Mutating an antibody against an SH3 domain-containing protein

The target is an SH3 domain-containing protein, or possibly one domain of it: MKIRNNIVRALAASAFGLTLTAAGIATAGTATAASLPKACKGNVWVEPQKQVADTAVNLRSGPGTKYTSKGILYKNTRFSEYCTNWNYNWGYGKVASGPNKGKWGWVSTFHLHY

The starting binder is an antibody variable fragment: VH: QVQLQESGPGLVKPSETLSLTCTVSGFINYNDQWHWVRQAPGKGLEWLGVINLDEDKDYNTPFTSRLTISVDTSKNQFSLKLSSVTAADTAVYYCARDRDNYLDHWGQGTLVTVSS VL: EIVLTQSPDFQSVTPKEKVTITCRASQSVSRWLHWYQQKPDQSPKLLIKHASELASGIPSRFSGSGSGTDFTLTINSLEAEDAATYYCQQGKNAAPTFGQGTKLEIK

A model of the two together, with the target as the first chain:
């Protein structure tokens, strides 16, 4: 299932804390929303999209080649993609396998596939 | 539910500037993206450009020197200006919404004829 | 630039028959390939999103398949109202491109 940026941020950014607010949700959702970067202005998903890198790619601190690399995802590394930037060229998420497992960052979507 | 409506002059003289406005009514998300697409009579769809409310924008390469797309957030309007028009710019012009990498809502289109 | 090439450009078809239209991308677009129907004098209408997901209100005789570079739109039992031009569109990035279109006419 997919949630639009504003919907996800409303759900996750519970301004009121819990429960109810559902949108607030906030609750469990709050952790997810609170962690998504402002640059997530393209796709945003409630369930992360399970992706695989088809070549070695940098895990970057922001959506672009100008941003610092935090490590390299080697071919066949799994990546849980939570959102993209506005033009869909960069996906933000969590590394799900390999040496950088558990790290968060931005990866070029041109090298991600299901 | 969102609705889009294109407006502007239906006739433009060669070498002048074509100017259109897309007015949006209904709910707008901050991450919605607004496209301009045109279709010459009897021809296919040609993408012109896109803009969002933060003024992130991109133009189709052949049009980069002649095309300007802008947004007026106070009026929920997106505008297109195409300079130095010729008969080849005669087309139906559409605005359309992209919310999830596809164009889910389109305006009715407005025909612009470039003729002396 | 991602170029989309449709086949055929034109097809005259008989009601109740199966129709297949293809779209080939010059490079992988993953599943970010969408199909539109445009009837005469109307705006395009979304049919299929994400290669295979039917848009709201679209009859189940329409289906889509494929990923990467090769995609197919299928109409399993053509109806007269399906006479239209069909376009594929890639959404891999915010600068989409369209196929050249496939026009279906009823015999």
């Amino acid at each position: 299932m997919k949630i639009r940026n504003n919907i996800v941020r409303a759900l996750a950014a519970s301004a009121f804390g819990l429960t109810l607010t559902a949108a607030g949700i906030a609750t469990a959702g709050t952790a997810t929303a609170a962690s998504l970067p402002k640059a997530c202005k393209g796709n945003v998903w409630v369930e992360p999209q399970k992706q695989v890198a088809d070549t070695a790619v940098n895990l970057r601190s922001g959506p672009g080649t100008k941003y610092t690399s935090k490590g390299i995802l080697y071919k066949n590394t799994r990546f849980s993609e939570y959102c993209t930037n506005w033009n869909y060229n960069w996906g933000y998420g969590k590394v799900a396998s390999g040496p950088n497992k558990g790290k968060w960052g931005w990866v070029s979507t041109f090298h991600l596939h299901y | 539910q969102v609705q889009l409506q294109e407006s502007g002059p239906g006739l433009v003289k060669p070498s002048e500037t074509l100017s259109l406005t897309c007015t949006v009514s209904g709910f707008i998300n901050y991450n919605d993206q607004w496209h301009w697409v045109r279709q010459a009579p009897g021809k296919g769809l040609e993408w012109l450009g896109v803009i969002n409310l933060d003024e992130d924008k991109d133009y189709n390469t052949p049009f980069t020197s002649r095309l300007t797309i802008s947004v007026d957030t106070s009026k929920n309007q997106f505008s297109l200006k195409l300079s130095s028009v010729t008969a080849a710019d005669t087309a139906v012009y559409y605005c359309a919404r992209d919310r999830d990498n596809y164009l889910d809502h389109w305006g009715q289109g407005t025909l612009v004829t470039v003729s002396s | 630039e991602i170029v989309l090439t449709q086949s055929p450009d034109f097809q005259s078809v008989t009601p109740k028959e199966k129709v297949t239209i293809t779209c080939r991308a010059s490079q992988s677009v993953s599943r970010w390939l969408h199909w539109y129907q445009q009837k005469p004098d109307q705006s395009p209408k979304l049919l299929i999103k994400h290669a295979s997901e039917l848009a709201s209100g679209i009859p189940s005789r329409f289906s889509g398949s494929g990923s990467g570079t090769d995609f197919t739109l299928t109409i399993n039992s053509l109806e007269a109202e399906d006479a239209a031009t069909y376009y594929c569109q890639q959404g891999k990035n915010a600068a989409p491109t369209f196929g050249q279109g496939t026009k279906l006419e009823i015999k």

At the site, target Lys41 meets heavy-chain aspartates, target Trp86 and Tyr88 lie against the heavy-chain loops, and target Phe110 and Tyr114 face the light chain. The target's N-terminal stretch also touches the heavy-chain loops CDR-H1 and CDR-H3. Numbering is sequential along each chain. All structures and outcomes here are computed, and no experiment supports them.

What happens with glutamate in place of heavy-chain Tyr30, a CDR-H1 residue that touches target Asn5 and Asn6 and hydrogen-bonds to Arg9? The mutant comes out about level in the prediction, so the starting design remains the running best. Glutamate forms a salt bridge with Arg9 but leaves the asparagines, and heavy-chain Asn31 loses a hydrogen bond to target Gly42. Gain and losses may cancel.

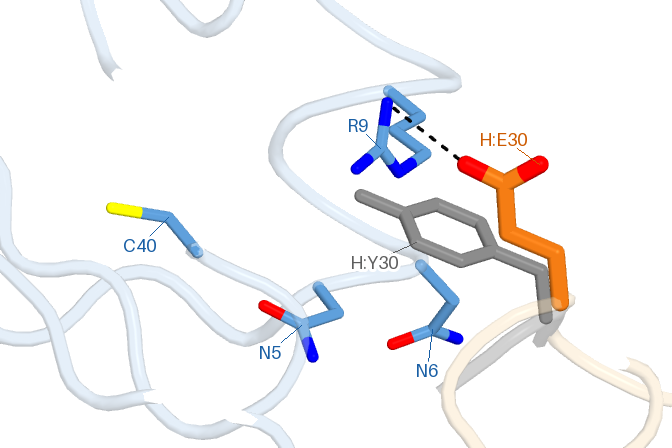
Glutamate in place of heavy-chain Tyr30, with the old side chain gray, the new one orange, and target Asn5, Asn6, Arg9 and Cys40 blue. These views use one predicted model apiece and draw its polar contacts as dashes; only those that persist from model to model count as bonds in the text.

Heavy-chain Asn29, next door, rests against target Asn6. How does serine fare in its place? This mutant is a better predicted binder and becomes the running best. Serine hydrogen-bonds to Asn6, while heavy-chain Asn31 and Gln33 gain bonds to the target backbone at Cys40 and Lys41, respectively. The smaller side chain may let the loop settle closer.

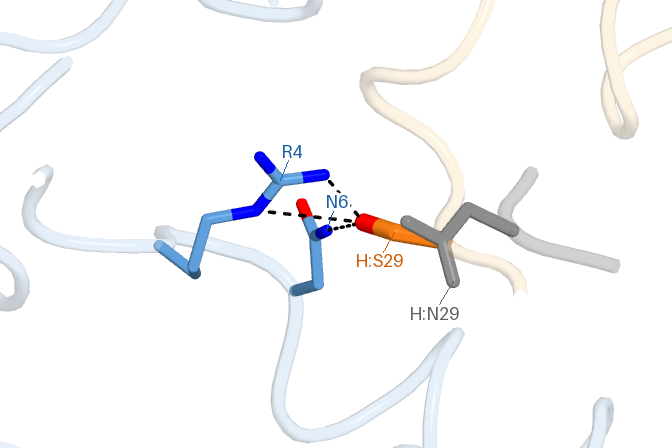
Serine in place of heavy-chain Asn29, with target Arg4 and Asn6.

What about glycine in place of heavy-chain Asn31, which touches target Arg4 and Lys41 and hydrogen-bonds to the backbone from Cys40 to Gly42? The mutant is far inferior by the score. Glycine makes only a backbone hydrogen bond to Arg4, and heavy-chain Gln33 loses its bond to Lys41. The asparagine amide, able both to donate and to accept hydrogen bonds, probably anchors CDR-H1.

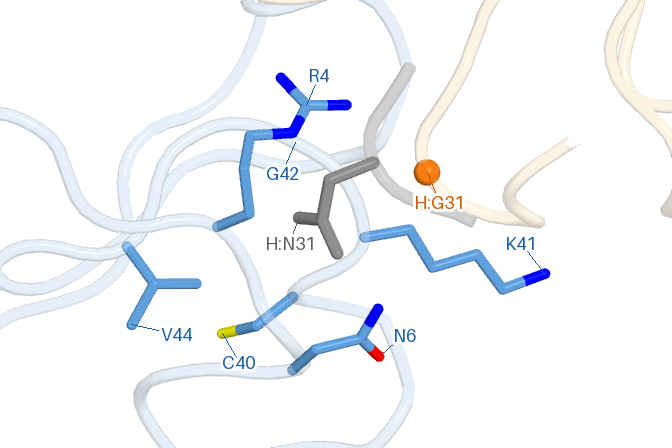
Glycine in place of heavy-chain Asn31, with target Arg4, Cys40, Lys41 and Gly42.

Heavy-chain Asp32 in CDR-H1 forms a salt bridge with target Arg4. Light-chain Ala94 in CDR-L3 touches target Asn87 and Tyr88, its backbone bonded to that of Asn87. What follows from asparagine in place of Asp32 together with threonine in place of Ala94? The pair comes out behind in the prediction. Asn32 has no stable target contact, and nearby bonds to the target backbone disappear. Thr94 keeps alanine's contacts and adds target Trp86. The lost charge is a plausible cause, but the two mutations cannot be judged separately.

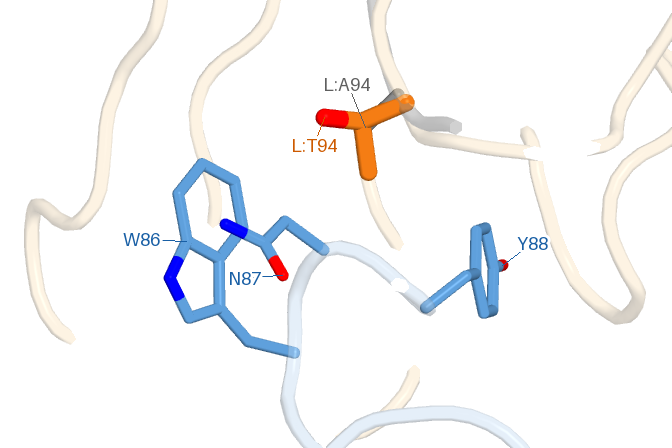
Threonine in place of light-chain Ala94, with target Trp86, Asn87 and Tyr88.

In CDR-H3, heavy-chain Asn101 lies against target Tyr88 and bonds to it through its own backbone. What does isoleucine do in its place? It gives a much poorer predicted binder. Isoleucine still touches Tyr88, but the hydrogen bond goes, the antibody moves, and heavy-chain Asn31 loses contacts along target Cys40 to Gly42. A branched, nonpolar side chain may fit badly here, even beside an aromatic ring.

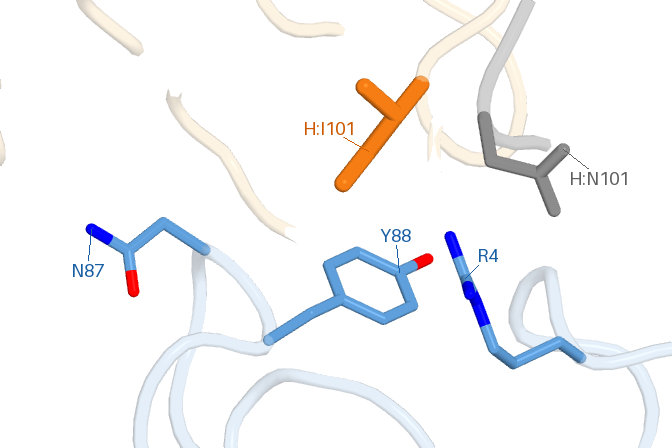
Isoleucine in place of heavy-chain Asn101, with the old binder laid onto the new pose beside target Arg4, Asn87 and Tyr88.

How does the design respond to glycine in place of light-chain Ala94, the neighbor of target Asn87 and Tyr88? It falls far behind in the prediction. The backbone bond to Asn87 survives and another forms to target Asn89, but alanine's packing is gone. The antibody sits differently, again at a cost to heavy-chain Asn31. Alanine's methyl group and stiffer backbone may help hold the orientation.

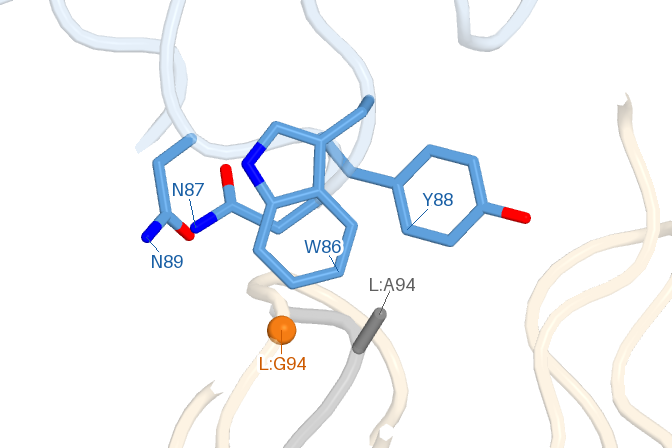
Glycine in place of light-chain Ala94, with target Trp86, Asn87, Tyr88 and Asn89.

Heavy-chain Asp100 in CDR-H3 forms a salt bridge with target Lys2. What if arginine takes its place? By the score, the mutant is far inferior. The salt bridge is lost, and arginine only grazes target Asn43 and Tyr88. A positive charge is probably unwelcome near the target's basic N-terminal stretch.

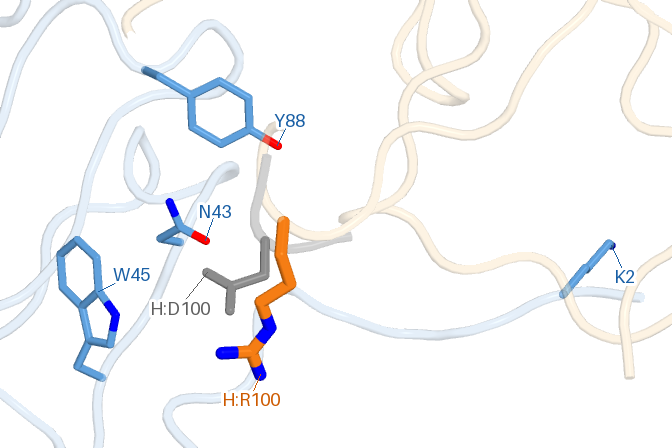
Arginine in place of heavy-chain Asp100, with target Lys2, Asn43, Trp45 and Tyr88.

What comes of histidine in place of light-chain Asn93, a CDR-L3 residue in faint contact with target Asn87, Tyr88 and Asn89? The result is a much poorer predicted binder. Histidine reaches target Phe110, but the antibody is displaced and heavy-chain Asn31 loses bonds to the target backbone. Making room for the ring may disturb the other side of the interface.

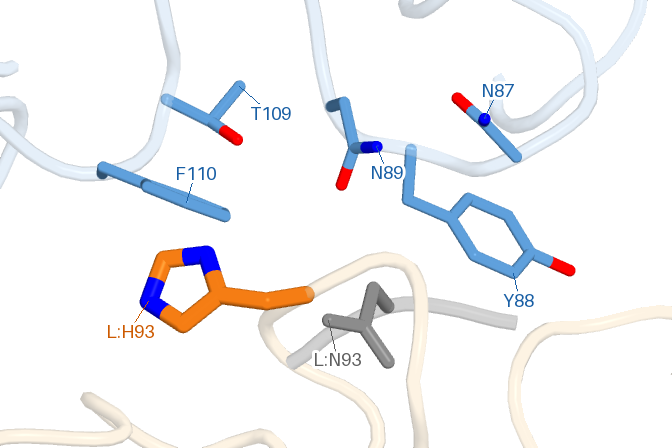
Histidine in place of light-chain Asn93, with target Asn87, Tyr88, Asn89 and Phe110.

How does arginine fare in place of heavy-chain Asn101, against target Tyr88? It comes out ahead in the prediction and joins heavy-chain Ser29 in the running best. Arginine keeps both the packing and the backbone bond with Tyr88 and adds a hydrogen bond to target Asn43. The antibody moves, and light-chain Arg31 loses its bond to target Tyr114. Read alongside isoleucine, this suggests that the position favors a polar side chain that preserves the Tyr88 bond, with extra reach a benefit.

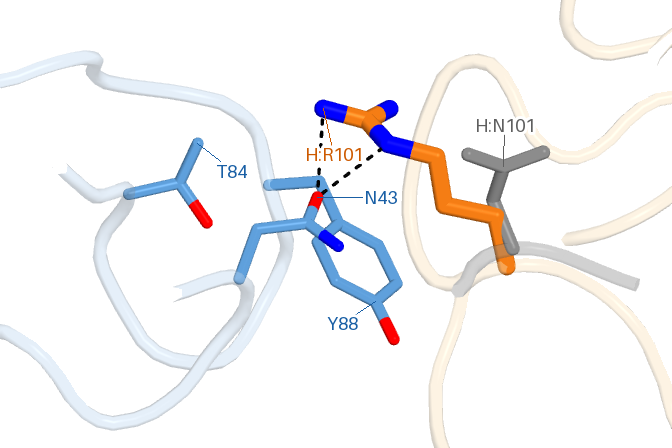
Arginine in place of heavy-chain Asn101, with target Asn43, Thr84 and Tyr88.

Heavy-chain Lys57 in CDR-H2 brushes target Trp86. What is the effect of threonine in its place? The mutant comes out far behind in the prediction. Threonine touches Trp86 just as lightly, so the local contacts do not explain the result. The antibody does change position, and heavy-chain Asn31 lets go of target Lys41 and Gly42, which suggests an indirect effect.

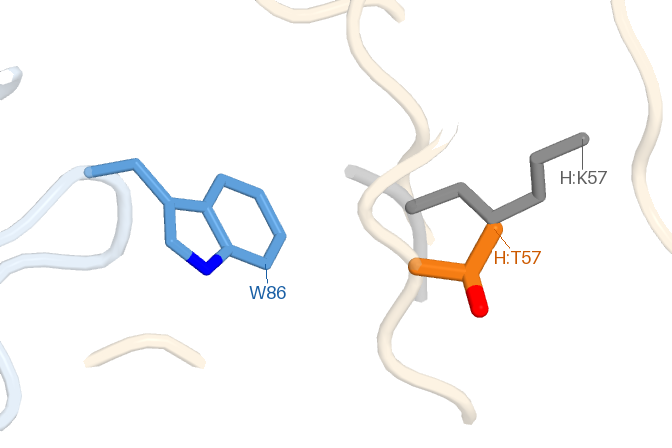
Threonine in place of heavy-chain Lys57, with target Trp86.

In the running best, light-chain Asn93 now rests against target Phe110. What about serine in its place? The two designs are about equal by the score, and asparagine stays. Serine only skims Phe110 and target Asn87 to Asn89. Together with the histidine mutant, this suggests that contact with Phe110 from here matters less than keeping the side chain small.

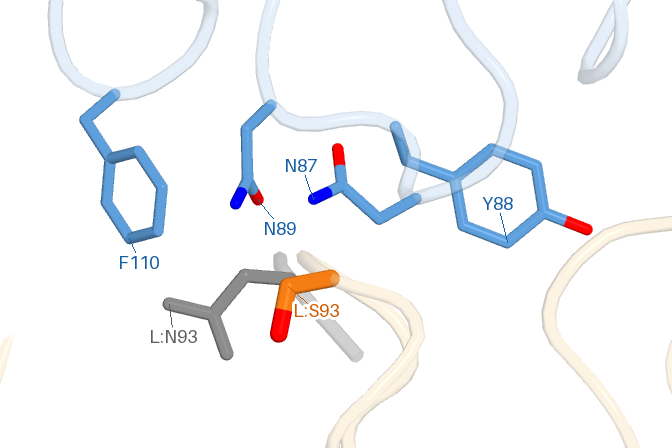
Serine in place of light-chain Asn93, with target Asn87, Tyr88, Asn89 and Phe110.

What happens with asparagine in place of heavy-chain Gly26, a CDR-H1 residue with no lasting target contact? The prediction hardly changes, and glycine is kept. Asparagine finds no partner either. The antibody moves and heavy-chain Asn31 loses its bond to target Lys41, apparently at little cost.

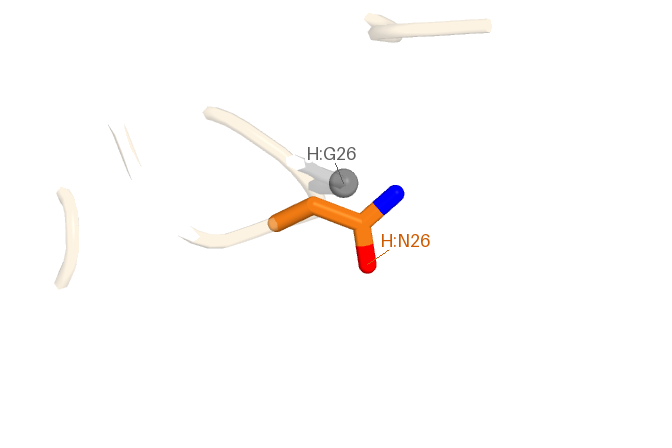
Asparagine in place of heavy-chain Gly26, with the old binder laid onto the new pose and no target residue near enough to draw.

Heavy-chain Tyr30 now lightly touches target Lys41, and light-chain Ser30 in CDR-L1 lightly touches target Tyr114. What follows from isoleucine in place of Tyr30 and asparagine in place of Ser30? The mutant is superior by the score, and both mutations enter the running best. Isoleucine nestles against target Leu11 and Lys41, while asparagine lies against Tyr114 and hydrogen-bonds to the backbone of target Leu112. As the antibody resettles, light-chain Lys92 loses its bond to target Thr109. Firmer contact from both chains probably outweighs that loss, though neither mutation can be credited alone.

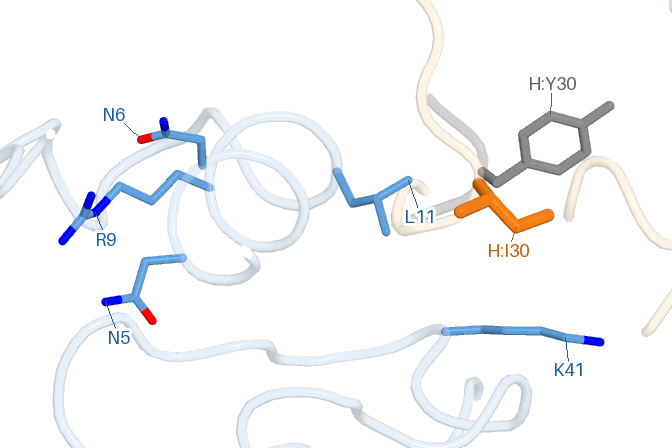
Isoleucine in place of heavy-chain Tyr30, with target Asn5, Asn6, Arg9, Leu11 and Lys41.

What does tyrosine do in place of light-chain Trp32, which leans on target Tyr114 from CDR-L1? It roughly ties in the prediction, so tryptophan stays. The smaller ring scarcely reaches Tyr114, but heavy-chain Arg99 and Asp100 pick up target Val8 and Asn6, respectively, and light-chain Asn93 meets target Phe110. These contacts may compensate.

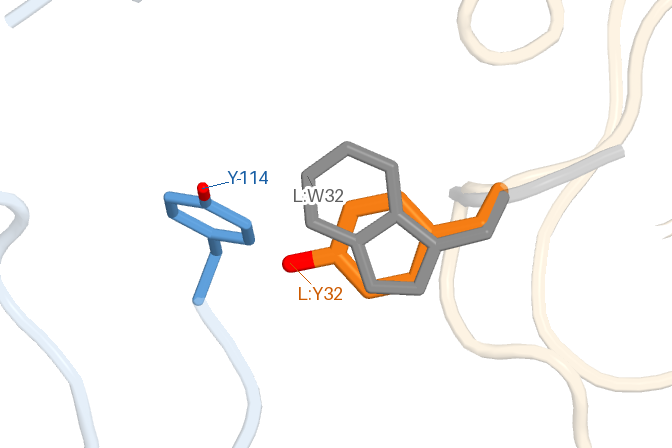
Tyrosine in place of light-chain Trp32, with target Tyr114.

Heavy-chain Asp56 in CDR-H2 forms a salt bridge with target Lys41 and touches target Trp86. How does glutamate fare in its place? The mutant is a poorer predicted binder. Both contacts persist, so they do not explain the drop. The antibody does move, perhaps to accommodate the longer side chain.

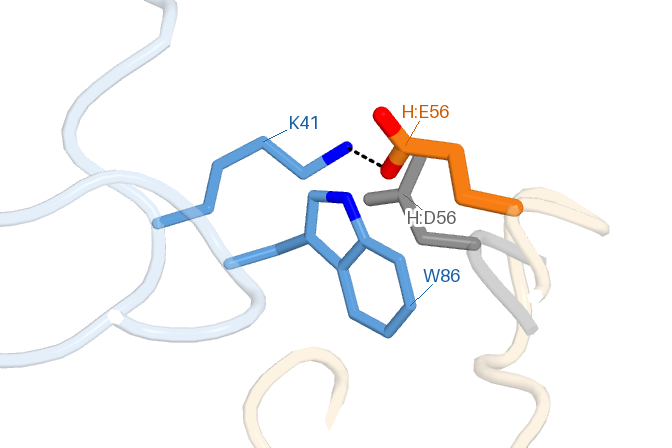
Glutamate in place of heavy-chain Asp56, with target Lys41 and Trp86.

The best design overall carries heavy-chain Ser29, Ile30 and Arg101 and light-chain Asn30. It is a far better predicted binder than the start, and its interface is modelled with confidence.

Its sequence is: VH: QVQLQESGPGLVKPSETLSLTCTVSGFISINDQWHWVRQAPGKGLEWLGVINLDEDKDYNTPFTSRLTISVDTSKNQFSLKLSSVTAADTAVYYCARDRDRYLDHWGQGTLVTVSS VL: EIVLTQSPDFQSVTPKEKVTITCRASQSVNRWLHWYQQKPDQSPKLLIKHASELASGIPSRFSGSGSGTDFTLTINSLEAEDAATYYCQQGKNAAPTFGQGTKLEIK

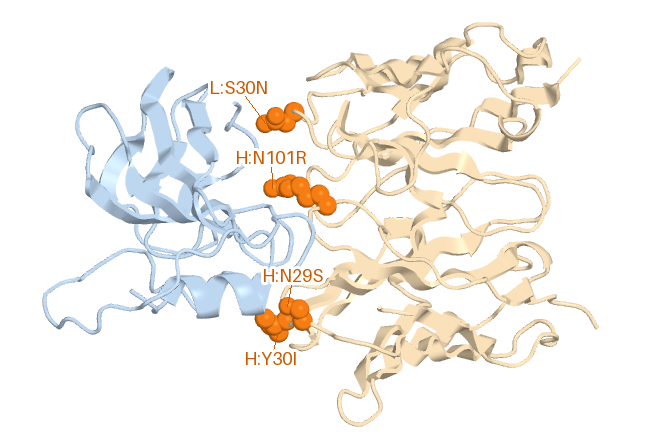
The whole final complex, with the target pale blue, the binder pale orange, and side chains that differ from the start as orange spheres.

The predictions favor a binder that holds the target around Lys41. Heavy-chain Asn31 and Gln33 offer amides to the target backbone there, heavy-chain Asp54 and Asp56 pair with the lysine's charge, and heavy-chain Ile30 adds nonpolar contact.

They also favor covering the target's aromatic rings. Target Trp86 meets heavy-chain Gln33, Val50 and Asp56. Target Tyr88 meets the small light-chain Ala94 and heavy-chain Asp98 and Arg101, whose long polar side chain joins heavy-chain Asp100 in bonding to target Asn43. Light-chain Lys92 lies against target Phe110, and light-chain Asn30, Arg31 and Trp32 gather at target Tyr114.

In the heavy chain, the predictions argue against glycine at 31, a longer acid at 56, threonine at 57, a reversed charge at 100 and isoleucine at 101. In the light chain, they argue against a bulky histidine at 93 and glycine at 94. Every large predicted setback comes with heavy-chain Asn31 losing some of its hold on the target backbone, so that contact is worth checking even after a distant mutation.